# Side-chain substitutions in a minibinder against the DNA-invertase bin3

The chemical problem at this site is to complement a surface that mixes strand backbone, nonpolar helix and loop residues, and charges of both signs. The target is the putative transposon Tn552 DNA-invertase bin3 from Lachnospiraceae, and the binder has 73 residues. All structures and effects on binding come from computational prediction, not laboratory measurement.

Target sequence: MSKTYGYARVSSKEQHLDRQILRLQEYVEKDQIIVDKQSGATLERPGYQALKGQLGLRAGDVLYICSLDRLSRNKNDLKNEIRWFQEHDVRLMILDLPTSMIQVPKGQEWIIQMVENILIEVLASIAENERNTTRQRQRGNRSRPDER

Starting binder: EIKILQYLDENGEYLNPVFVDEDKKIYYDIYGKELKSDKDENGDVVSIYYPEGTRVVFYYKNGEIDKYEAEKQ

Structure prediction before any mutation:
């Protein structure tokens, strides 16, 4: 009925992939873990594309990942990805964020959406802070009297 | 009914995922296009062909896939 998948992504080293797979296997069978390996010059993420494609994840399905940076390093992109899962009724379980894996009584699914909405707001705030820090560094505006 | 599966090539590297409709016994690529396949007399898929030239061969035991082997065409 509903299906559970894992997703792992690494750029070059199989050692890091093995650790992700080992962690994901506590929740998902190995043959249900979809893997993207990139060498920097390769194509996009075909595994992730397949999961999000027309024949991929469906409402009620569950996807496990180790951490959010397996989806993207860009906080605005992460915000959009979390919304995508929410809109498609796919549960995103993040091992590094245990609150993302909470179980709720039947009829209380709104709590999961609330947690997801909080995460979206945190990511938006982090992205704004990163933009502000970059602008401050580019201006060289450091008038701190605290140089000890 | 449709499952996402990912096989390893002959060198142990990940092939692109495929979609499998177990009821229809059809494999699809990541774009939803049907993959070329060979079937036995029971209609069971015994091999699939990836566009880049890899062939994956399935071996059945008790009506279920027991193992597979990948080979370069």
């Amino acid at each position: 009925m509903s299906k559970t998948y894992g997703y792992a992504r690494v750029s070059s080293k199989e050692q890091h992939l093995d650790r992700q797979i080992l962690r994901l296997q506590e929740y998902v069978e190995k043959d249900q873990i979809i893997v993207d390996k990139q060498s920097g010059a390769t194509l996009e993420r075909p595994g992730y594309q397949a999961l999000k494609g027309q024949l991929g994840l469906r409402a009620g399905d569950v996807l496990y990942i180790c951490s959010l940076d397996r989806l993207s390093r860009n906080k605005n992109d992460l915000k959009n990805e979390i919304r995508w899962f929410q809109e498609h009724d796919v549960r995103l379980m993040i091992l590094d964020l245990p609150t993302s894996m909470i179980q709720v009584p039947k009829g209380q699914e709104w709590i999961i959406q609330m947690v997801e909405n909080i995460l979206i707001e945190v990511l938006a705030s982090i992205a704004e802070n990163e933009r502000n820090t970059t602008r401050q560094r580019q201006r060289g505006n450091r008038s701190r009297p605290d140089e000890r | 009914e449709i499952k996402i599966l990912q096989y390893l090539d002959e060198n142990g590297e990940y092939l692109n995922p495929v979609f499998v409709d177990e009821d229809k016994k059809i494999y699809y690529d990541i774009y939803g296009k049907e993959l070329k396949s060979d079937k036995d007399e029971n209609g069971d898929v015994v091999s699939i062909y990836y566009p880049e030239g890899t062939r994956v061969v399935f071996y059945y035991k008790n009506g279920e896939i027991d193992k597979y082997e990948a080979e370069k065409q």

Each trial modifies the parent, the best design so far, and is compared with it. Substitutions are always in the binder.

## Trial 1: p.Ile30Val

The p.Ile30Val variant shows poorer predicted binding. Binder loop residue Ile30 rests against target Ala50, while the smaller valine touches both Ala50 and Pro46. These contacts do not explain the decline.

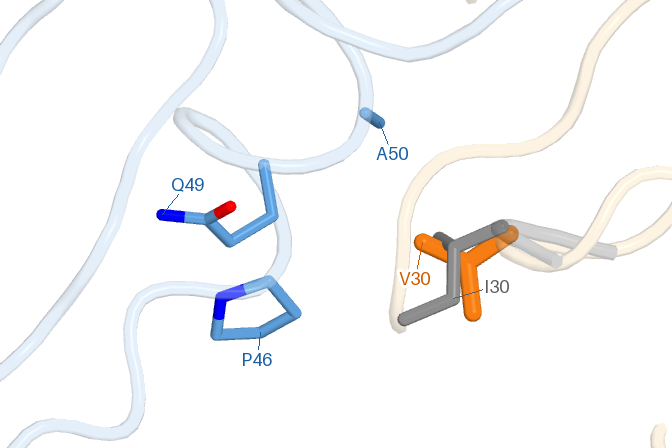
The p.Ile30Val site, with the old side chain gray, the new one orange, and target Pro46, Gln49 and Ala50 blue. Throughout, dashed lines are the polar contacts of just the one model drawn; some don't hold up in repeat predictions, and the text doesn't count them.

## Trial 2: p.Glu13Trp

The computed verdict on p.Glu13Trp is reduced binding. In a binder loop, a salt bridge to target Lys37 gives way to packing against that lysine. The bulky indole may be a poor match for these polar surroundings.

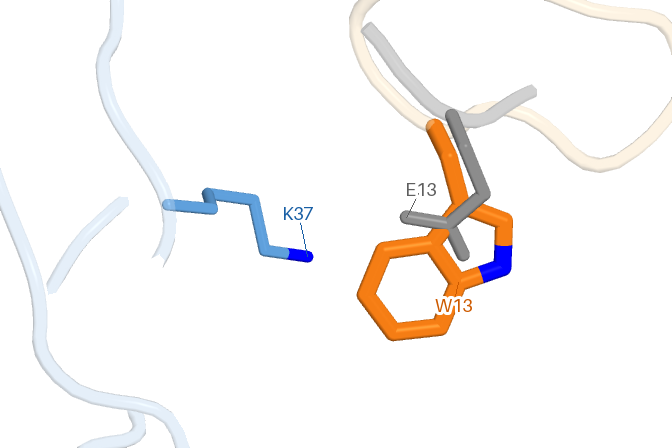
The p.Glu13Trp site with target Lys37.

## Trial 3: p.Ile2Ala

The predicted effect of p.Ile2Ala on binding is negative. Ile2, in the binder's first strand, grazes target Lys3, Tyr5 and Leu55, and alanine no longer reaches Tyr5. Even light nonpolar coverage may be useful here.

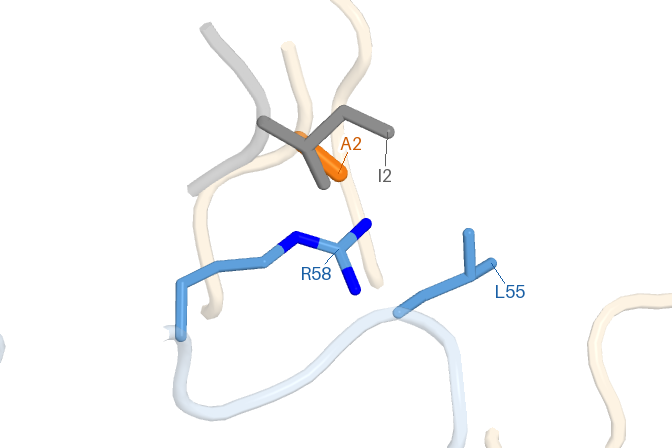
The p.Ile2Ala site with target Leu55 and Arg58.

## Trial 4: p.Ile4Ser, p.Gln6Arg and p.Glu13Phe

Incorporating these substitutions is expected to reduce affinity sharply, and no reliable bound arrangement emerges. In the parent, Ile4 forms a backbone hydrogen bond to target Tyr5 and nestles among Tyr5, Ile34, Leu51 and Gly56. Binder Gln6 hydrogen-bonds to the target Val35 backbone. Serine sheds nonpolar surface, arginine changes the bonding geometry and phenylalanine removes a charge, but their contributions cannot be separated.

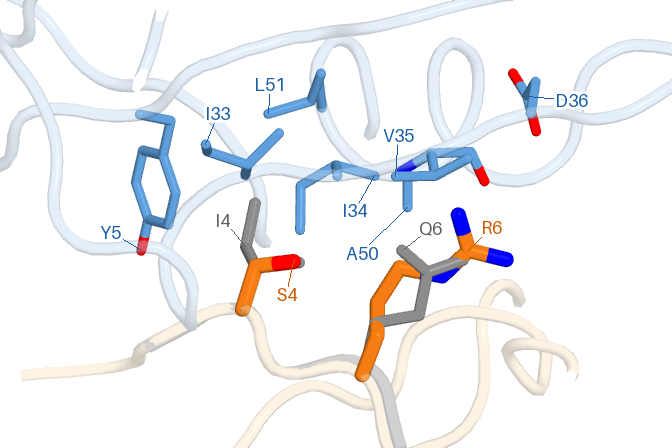
Substitutions p.Ile4Ser and p.Gln6Arg laid onto the parent's pose, with target Tyr5, Ile34, Val35 and Leu51.

## Trial 5: p.Lys3Asn, p.Tyr14Gly and p.Tyr28Phe

This variant shows much poorer predicted binding, and its placement is too uncertain to assign contacts. The parent's Lys3 only skims the target, its Tyr14 lies against target Val35 and Lys37, and its Tyr28 meets target Leu55. Glycine removes a ring and may loosen the loop, a plausible but unisolated cause.

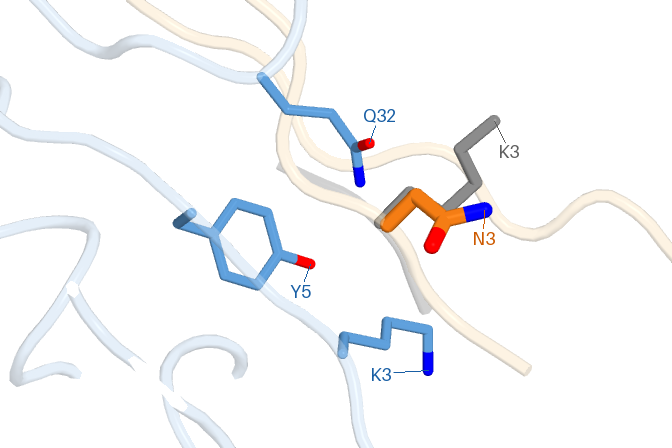
The p.Lys3Asn site with target Lys3, Tyr5 and Gln32.

## Trial 6: p.Glu1Asp, p.Ile4Tyr and p.Gln6Met

The computed verdict on this combination is greatly reduced binding, again without a dependable pose. Binder Glu1 has little contact to lose. Tyrosine may crowd the space that binder Ile4 fills, and methionine lacks the amide that binder Gln6 offers the target backbone.

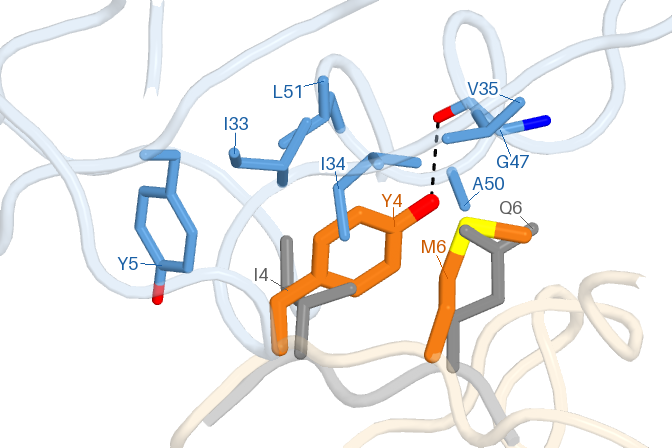
The p.Ile4Tyr and p.Gln6Met sites with target Tyr5, Ile34, Val35 and Leu51.

## Trial 7: p.Leu5Lys

The predicted effect of p.Leu5Lys on binding is positive. Leucine in the first strand hardly engages target Asp31 and Gln32, whereas lysine forms a salt bridge with Asp31. Charge complementarity probably accounts for the gain, although binder Ile4 loses touch with target Gly56. This variant becomes the parent.

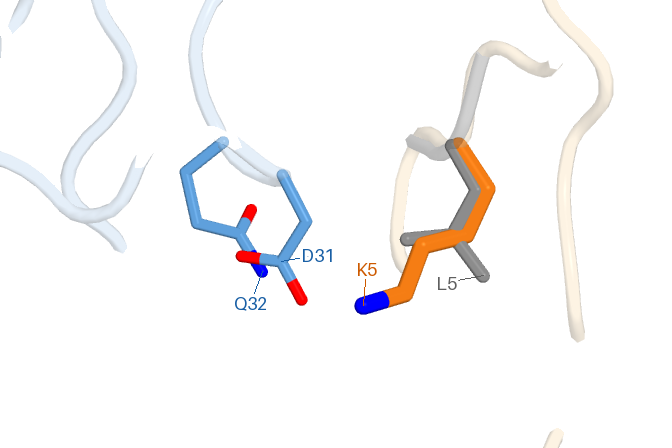
The p.Leu5Lys site with target Asp31 and Gln32.

## Trial 8: p.Glu1Arg, p.Lys3Gln and p.Ile4Val

Incorporating this set is predicted to reduce affinity greatly. Binder Arg1 bonds to the target Met1 backbone and pairs with target Asp61, but also approaches the like-charged Arg58. Binder Gln3 meets target Lys3, and Val4 keeps isoleucine's partners. Binder Tyr14 trades target Lys37 for Leu17, while binder Pro17 leaves target Pro46. Repulsion or valine's smaller volume may outweigh the added contacts.

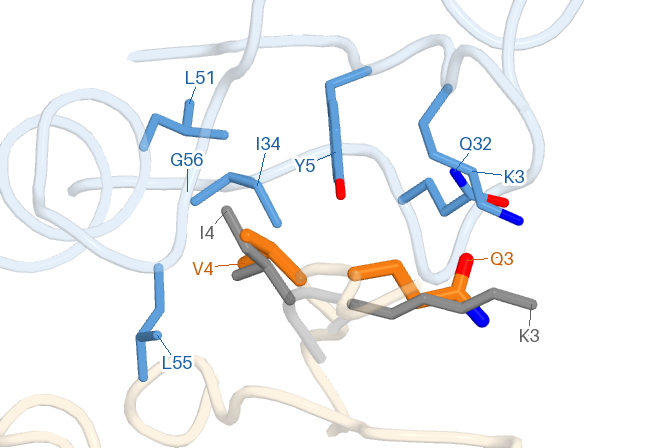
The p.Ile4Val and p.Lys3Gln sites with target Lys3, Tyr5, Ile34 and Leu51.

## Trial 9: p.Ile30Thr

The p.Ile30Thr variant shows essentially unchanged predicted binding and is not retained. In this parent, Ile30 contacts target Leu43; threonine only brushes target Pro46 and Ala50. Binder Tyr14 gains contact with target Leu17, which might compensate.

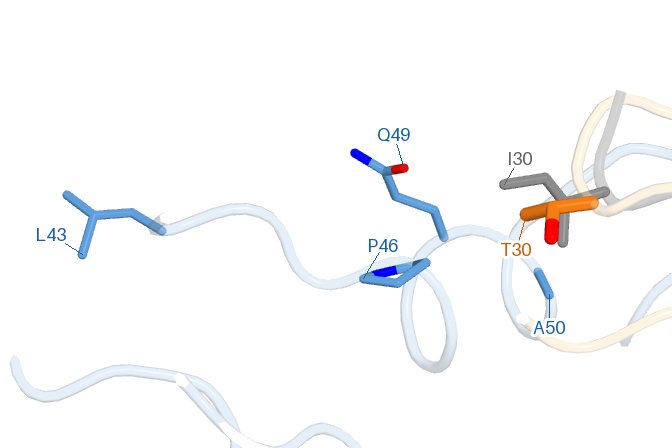
The p.Ile30Thr site with target Leu43, Pro46 and Ala50.

## Trial 10: p.Glu13Asp, p.Pro17Arg and p.Phe19Tyr

The modelled verdict on these substitutions is reduced binding. Binder Asp13 loses the bridge to target Lys37. Binder Arg17 gives up target Pro46 but bonds to Asp36 and the Val35 backbone, and binder Tyr19 bonds to the target Ala50 backbone. Binder Gln6 and Asn16 also lose packing, so the new polar bonds may not repay the cost of rearrangement and displaced water.

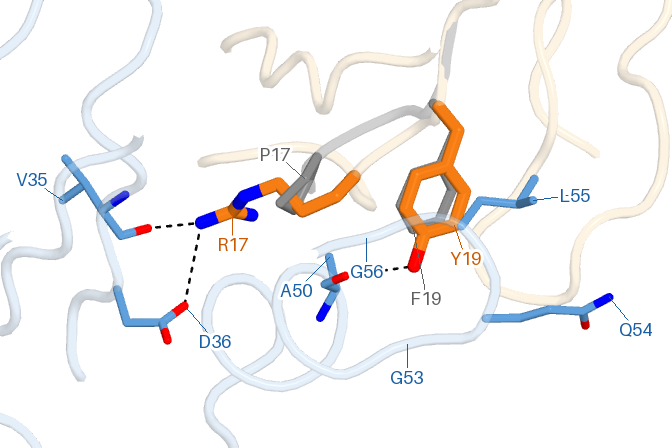
The p.Pro17Arg and p.Phe19Tyr sites with target Val35, Asp36, Ala50 and Leu55.

## Trial 11: p.Lys3Leu, p.Ile4Met and p.Arg55Lys

The combined effect on predicted binding is positive. Binder Met4 keeps isoleucine's contacts and extends to target Gly47 and Ala50. Binder Leu3 settles against target Lys3, while binder Lys55 stays off the interface. Binder Lys5 adds packing and a hydrogen bond to target Gln32, although binder Asn16 and Pro17 lose helix contacts. Methionine's reach or less positive charge near target Lys3 could be responsible. All three substitutions enter the parent.

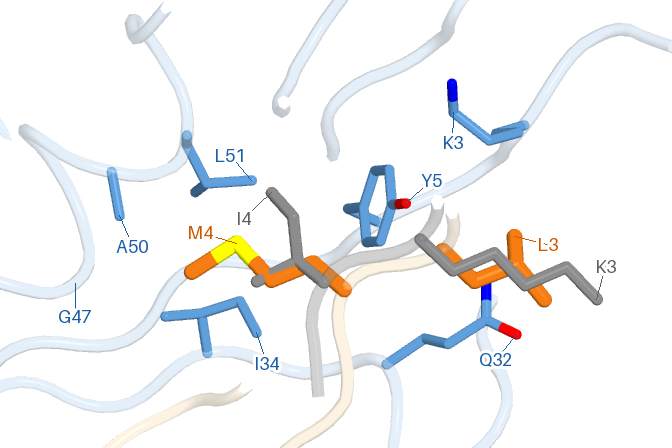
The p.Ile4Met and p.Lys3Leu sites with target Lys3, Tyr5, Ile34, Gly47 and Ala50.

## Trial 12: p.Met4Glu, p.Leu8His and p.Ile30Leu

Incorporating these changes is expected to lower affinity greatly. Binder Glu4 keeps the backbone bond to target Tyr5 and adds a hydrogen bond to Leu51, but a carboxylate among nonpolar residues is probably costly to desolvate. Binder His8, like leucine, scarcely reaches target Lys30, and binder Leu30 has less contact with target Pro46 and Ala50.

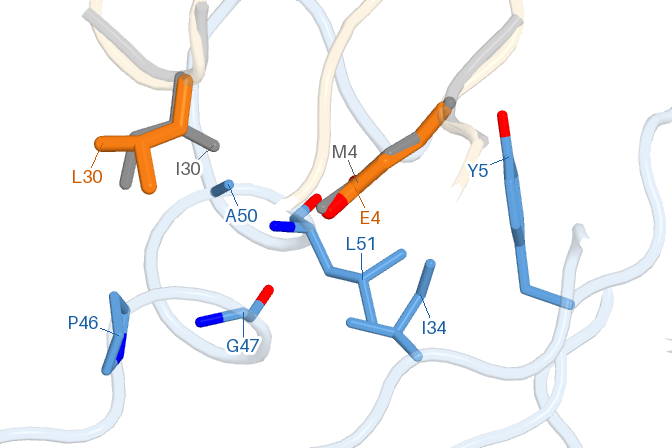
The p.Met4Glu and p.Ile30Leu sites with target Tyr5, Ile34, Pro46, Ala50 and Leu51.

## Trial 13: p.Leu3Arg, p.Glu41Lys and p.Glu69Lys

This variant shows about the same predicted binding, so the parent stands. Binder Arg3 still lies against target Lys3 and adds a hydrogen bond to Gln32, perhaps offsetting the restored positive charge. Binder positions 41 and 69 have no persistent target contact with either charge.

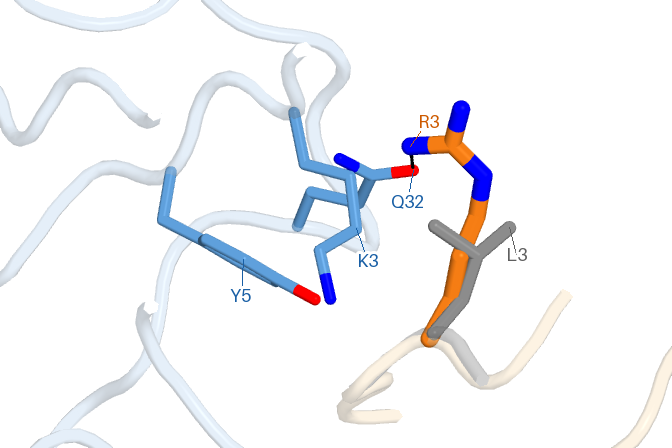
The p.Leu3Arg site with target Lys3, Tyr5 and Gln32.

## Trial 14: p.Leu3Met, p.Lys5Arg and p.Phe19Leu

The computed verdict on this set is much weaker binding. Binder Met3 gains contact with target Tyr5 and Gln32. Binder Arg5 preserves the polar bonds to target Asp31 and Gln32 but not lysine's packing. Where binder Phe19 covers target Ala50, Leu55 and Gly56, leucine reaches only Leu55. Lost packing at either position may explain the decline.

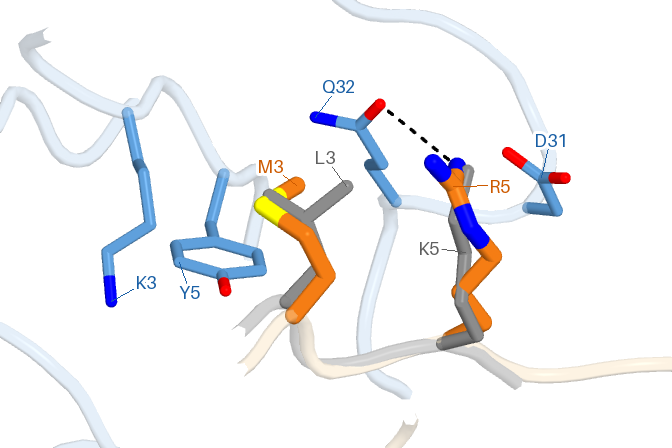
The p.Lys5Arg and p.Leu3Met sites with target Lys3, Tyr5, Asp31 and Gln32.

## Trial 15: p.Glu1Ser, p.Phe19Asp and p.Ile30Trp

The predicted effect of these substitutions on binding is strongly negative. Binder Ser1 remains marginal, and Trp30 retains contact with target Pro46 and Ala50. Binder Asp19 touches only target Leu55. Putting a charge against this nonpolar patch is a likely liability, although it is not tested alone.

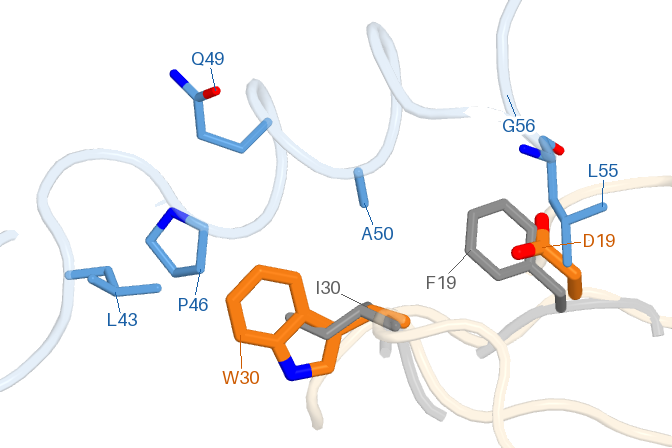
The p.Ile30Trp and p.Phe19Asp sites with target Pro46, Ala50, Leu55 and Gly56.

## Trial 16: p.Val20Phe, p.Tyr27Trp and p.Tyr31Asp

Incorporating this combination is predicted to boost affinity. None of these positions holds a lasting target contact before or after. Binder Met4 and Phe19 lose target Gly47 and Gly56, respectively, and binder Glu13 nears the like-charged target Glu14. The contacts do not explain the gain, which might arise within the binder's fold. This variant becomes the parent.

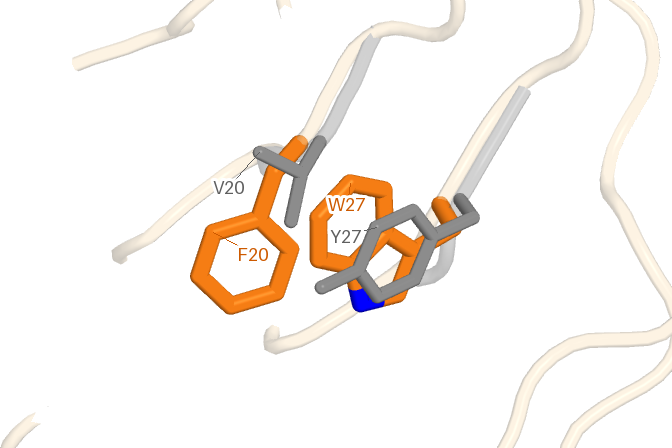
The p.Val20Phe and p.Tyr27Trp sites, with no target residue near enough to draw.

## Trial 17: p.Glu13Lys

The p.Glu13Lys variant shows little change in predicted binding and is not kept. Binder Glu13 pairs with target Lys37 but sits near target Glu14, while lysine engages neither consistently. The lost attraction and relieved repulsion may cancel.

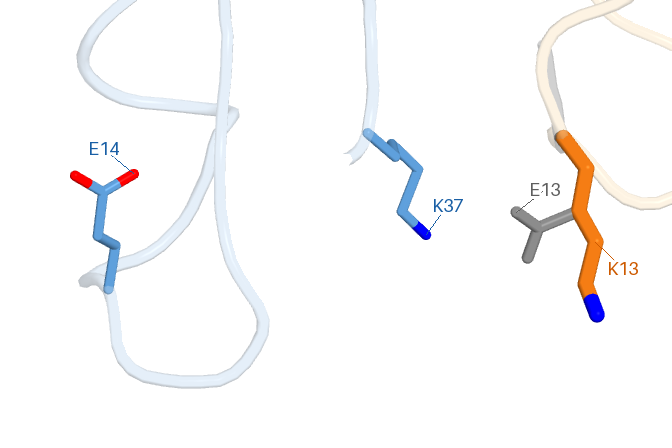
The p.Glu13Lys site with target Glu14 and Lys37.

## Trial 18: p.Glu13Asp

The modelled verdict on p.Glu13Asp is roughly unchanged binding, and the parent remains. The shorter acid just reaches target Lys37, losing both the salt bridge and the close approach to target Glu14. The bridge again appears dispensable in this parent.

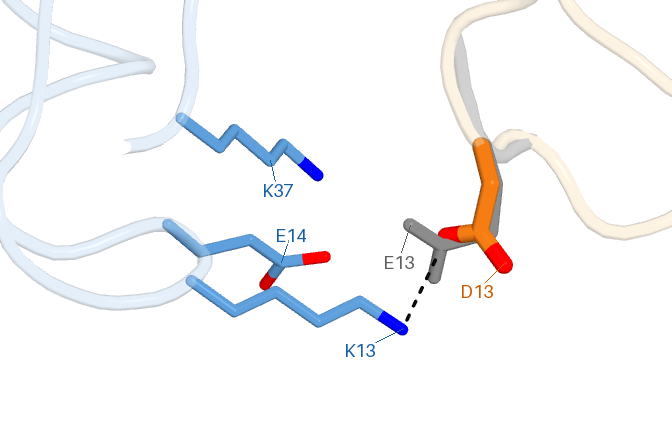
The p.Glu13Asp site with target Lys13, Glu14 and Lys37.

## The resulting design

The best design is the trial 16 variant, predicted to bind far better than the start and with a confidently modelled interface. It carries p.Lys3Leu, p.Ile4Met, p.Leu5Lys, p.Val20Phe, p.Tyr27Trp, p.Tyr31Asp and p.Arg55Lys.

Final binder: EILMKQYLDENGEYLNPVFFDEDKKIWYDIDGKELKSDKDENGDVVSIYYPEGTKVVFYYKNGEIDKYEAEKQ

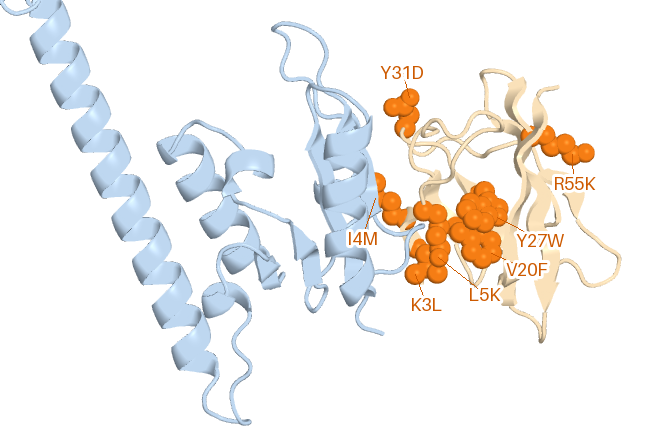
The final complex, with the target pale blue, the binder pale orange, and side chains that differ from the start as orange spheres.

## What this target wants from a binder

The predictions favor an interface built on the binder's first strand. Position 4 bonds through its backbone to target Tyr5 and suits a long nonpolar side chain, such as methionine, among target Tyr5, Ile34, Ala50 and Leu51. Lysine at position 5, facing target Asp31, is the only improvement isolated by a single substitution. Binder Ile2 is preferred to alanine, and Gln6 supplies hydrogen bonds to the target backbone.

Around this strand, the favored design keeps aromatic Tyr14 against target Leu17 and Val35, Phe19 against target Ala50 and Leu55, and Ile30 against target Pro46 and Ala50. Binder position 13 tolerates lysine or aspartate, and position 30 tolerates threonine.

The predictions disfavor tryptophan at 13 and valine at 30. On evidence from combined substitutions only, they also argue against small, charged or aromatic residues at 4 and against removing the rings at 14 and 19. Added polar bonds alone are a poor guide, since several variants gain them while losing predicted affinity.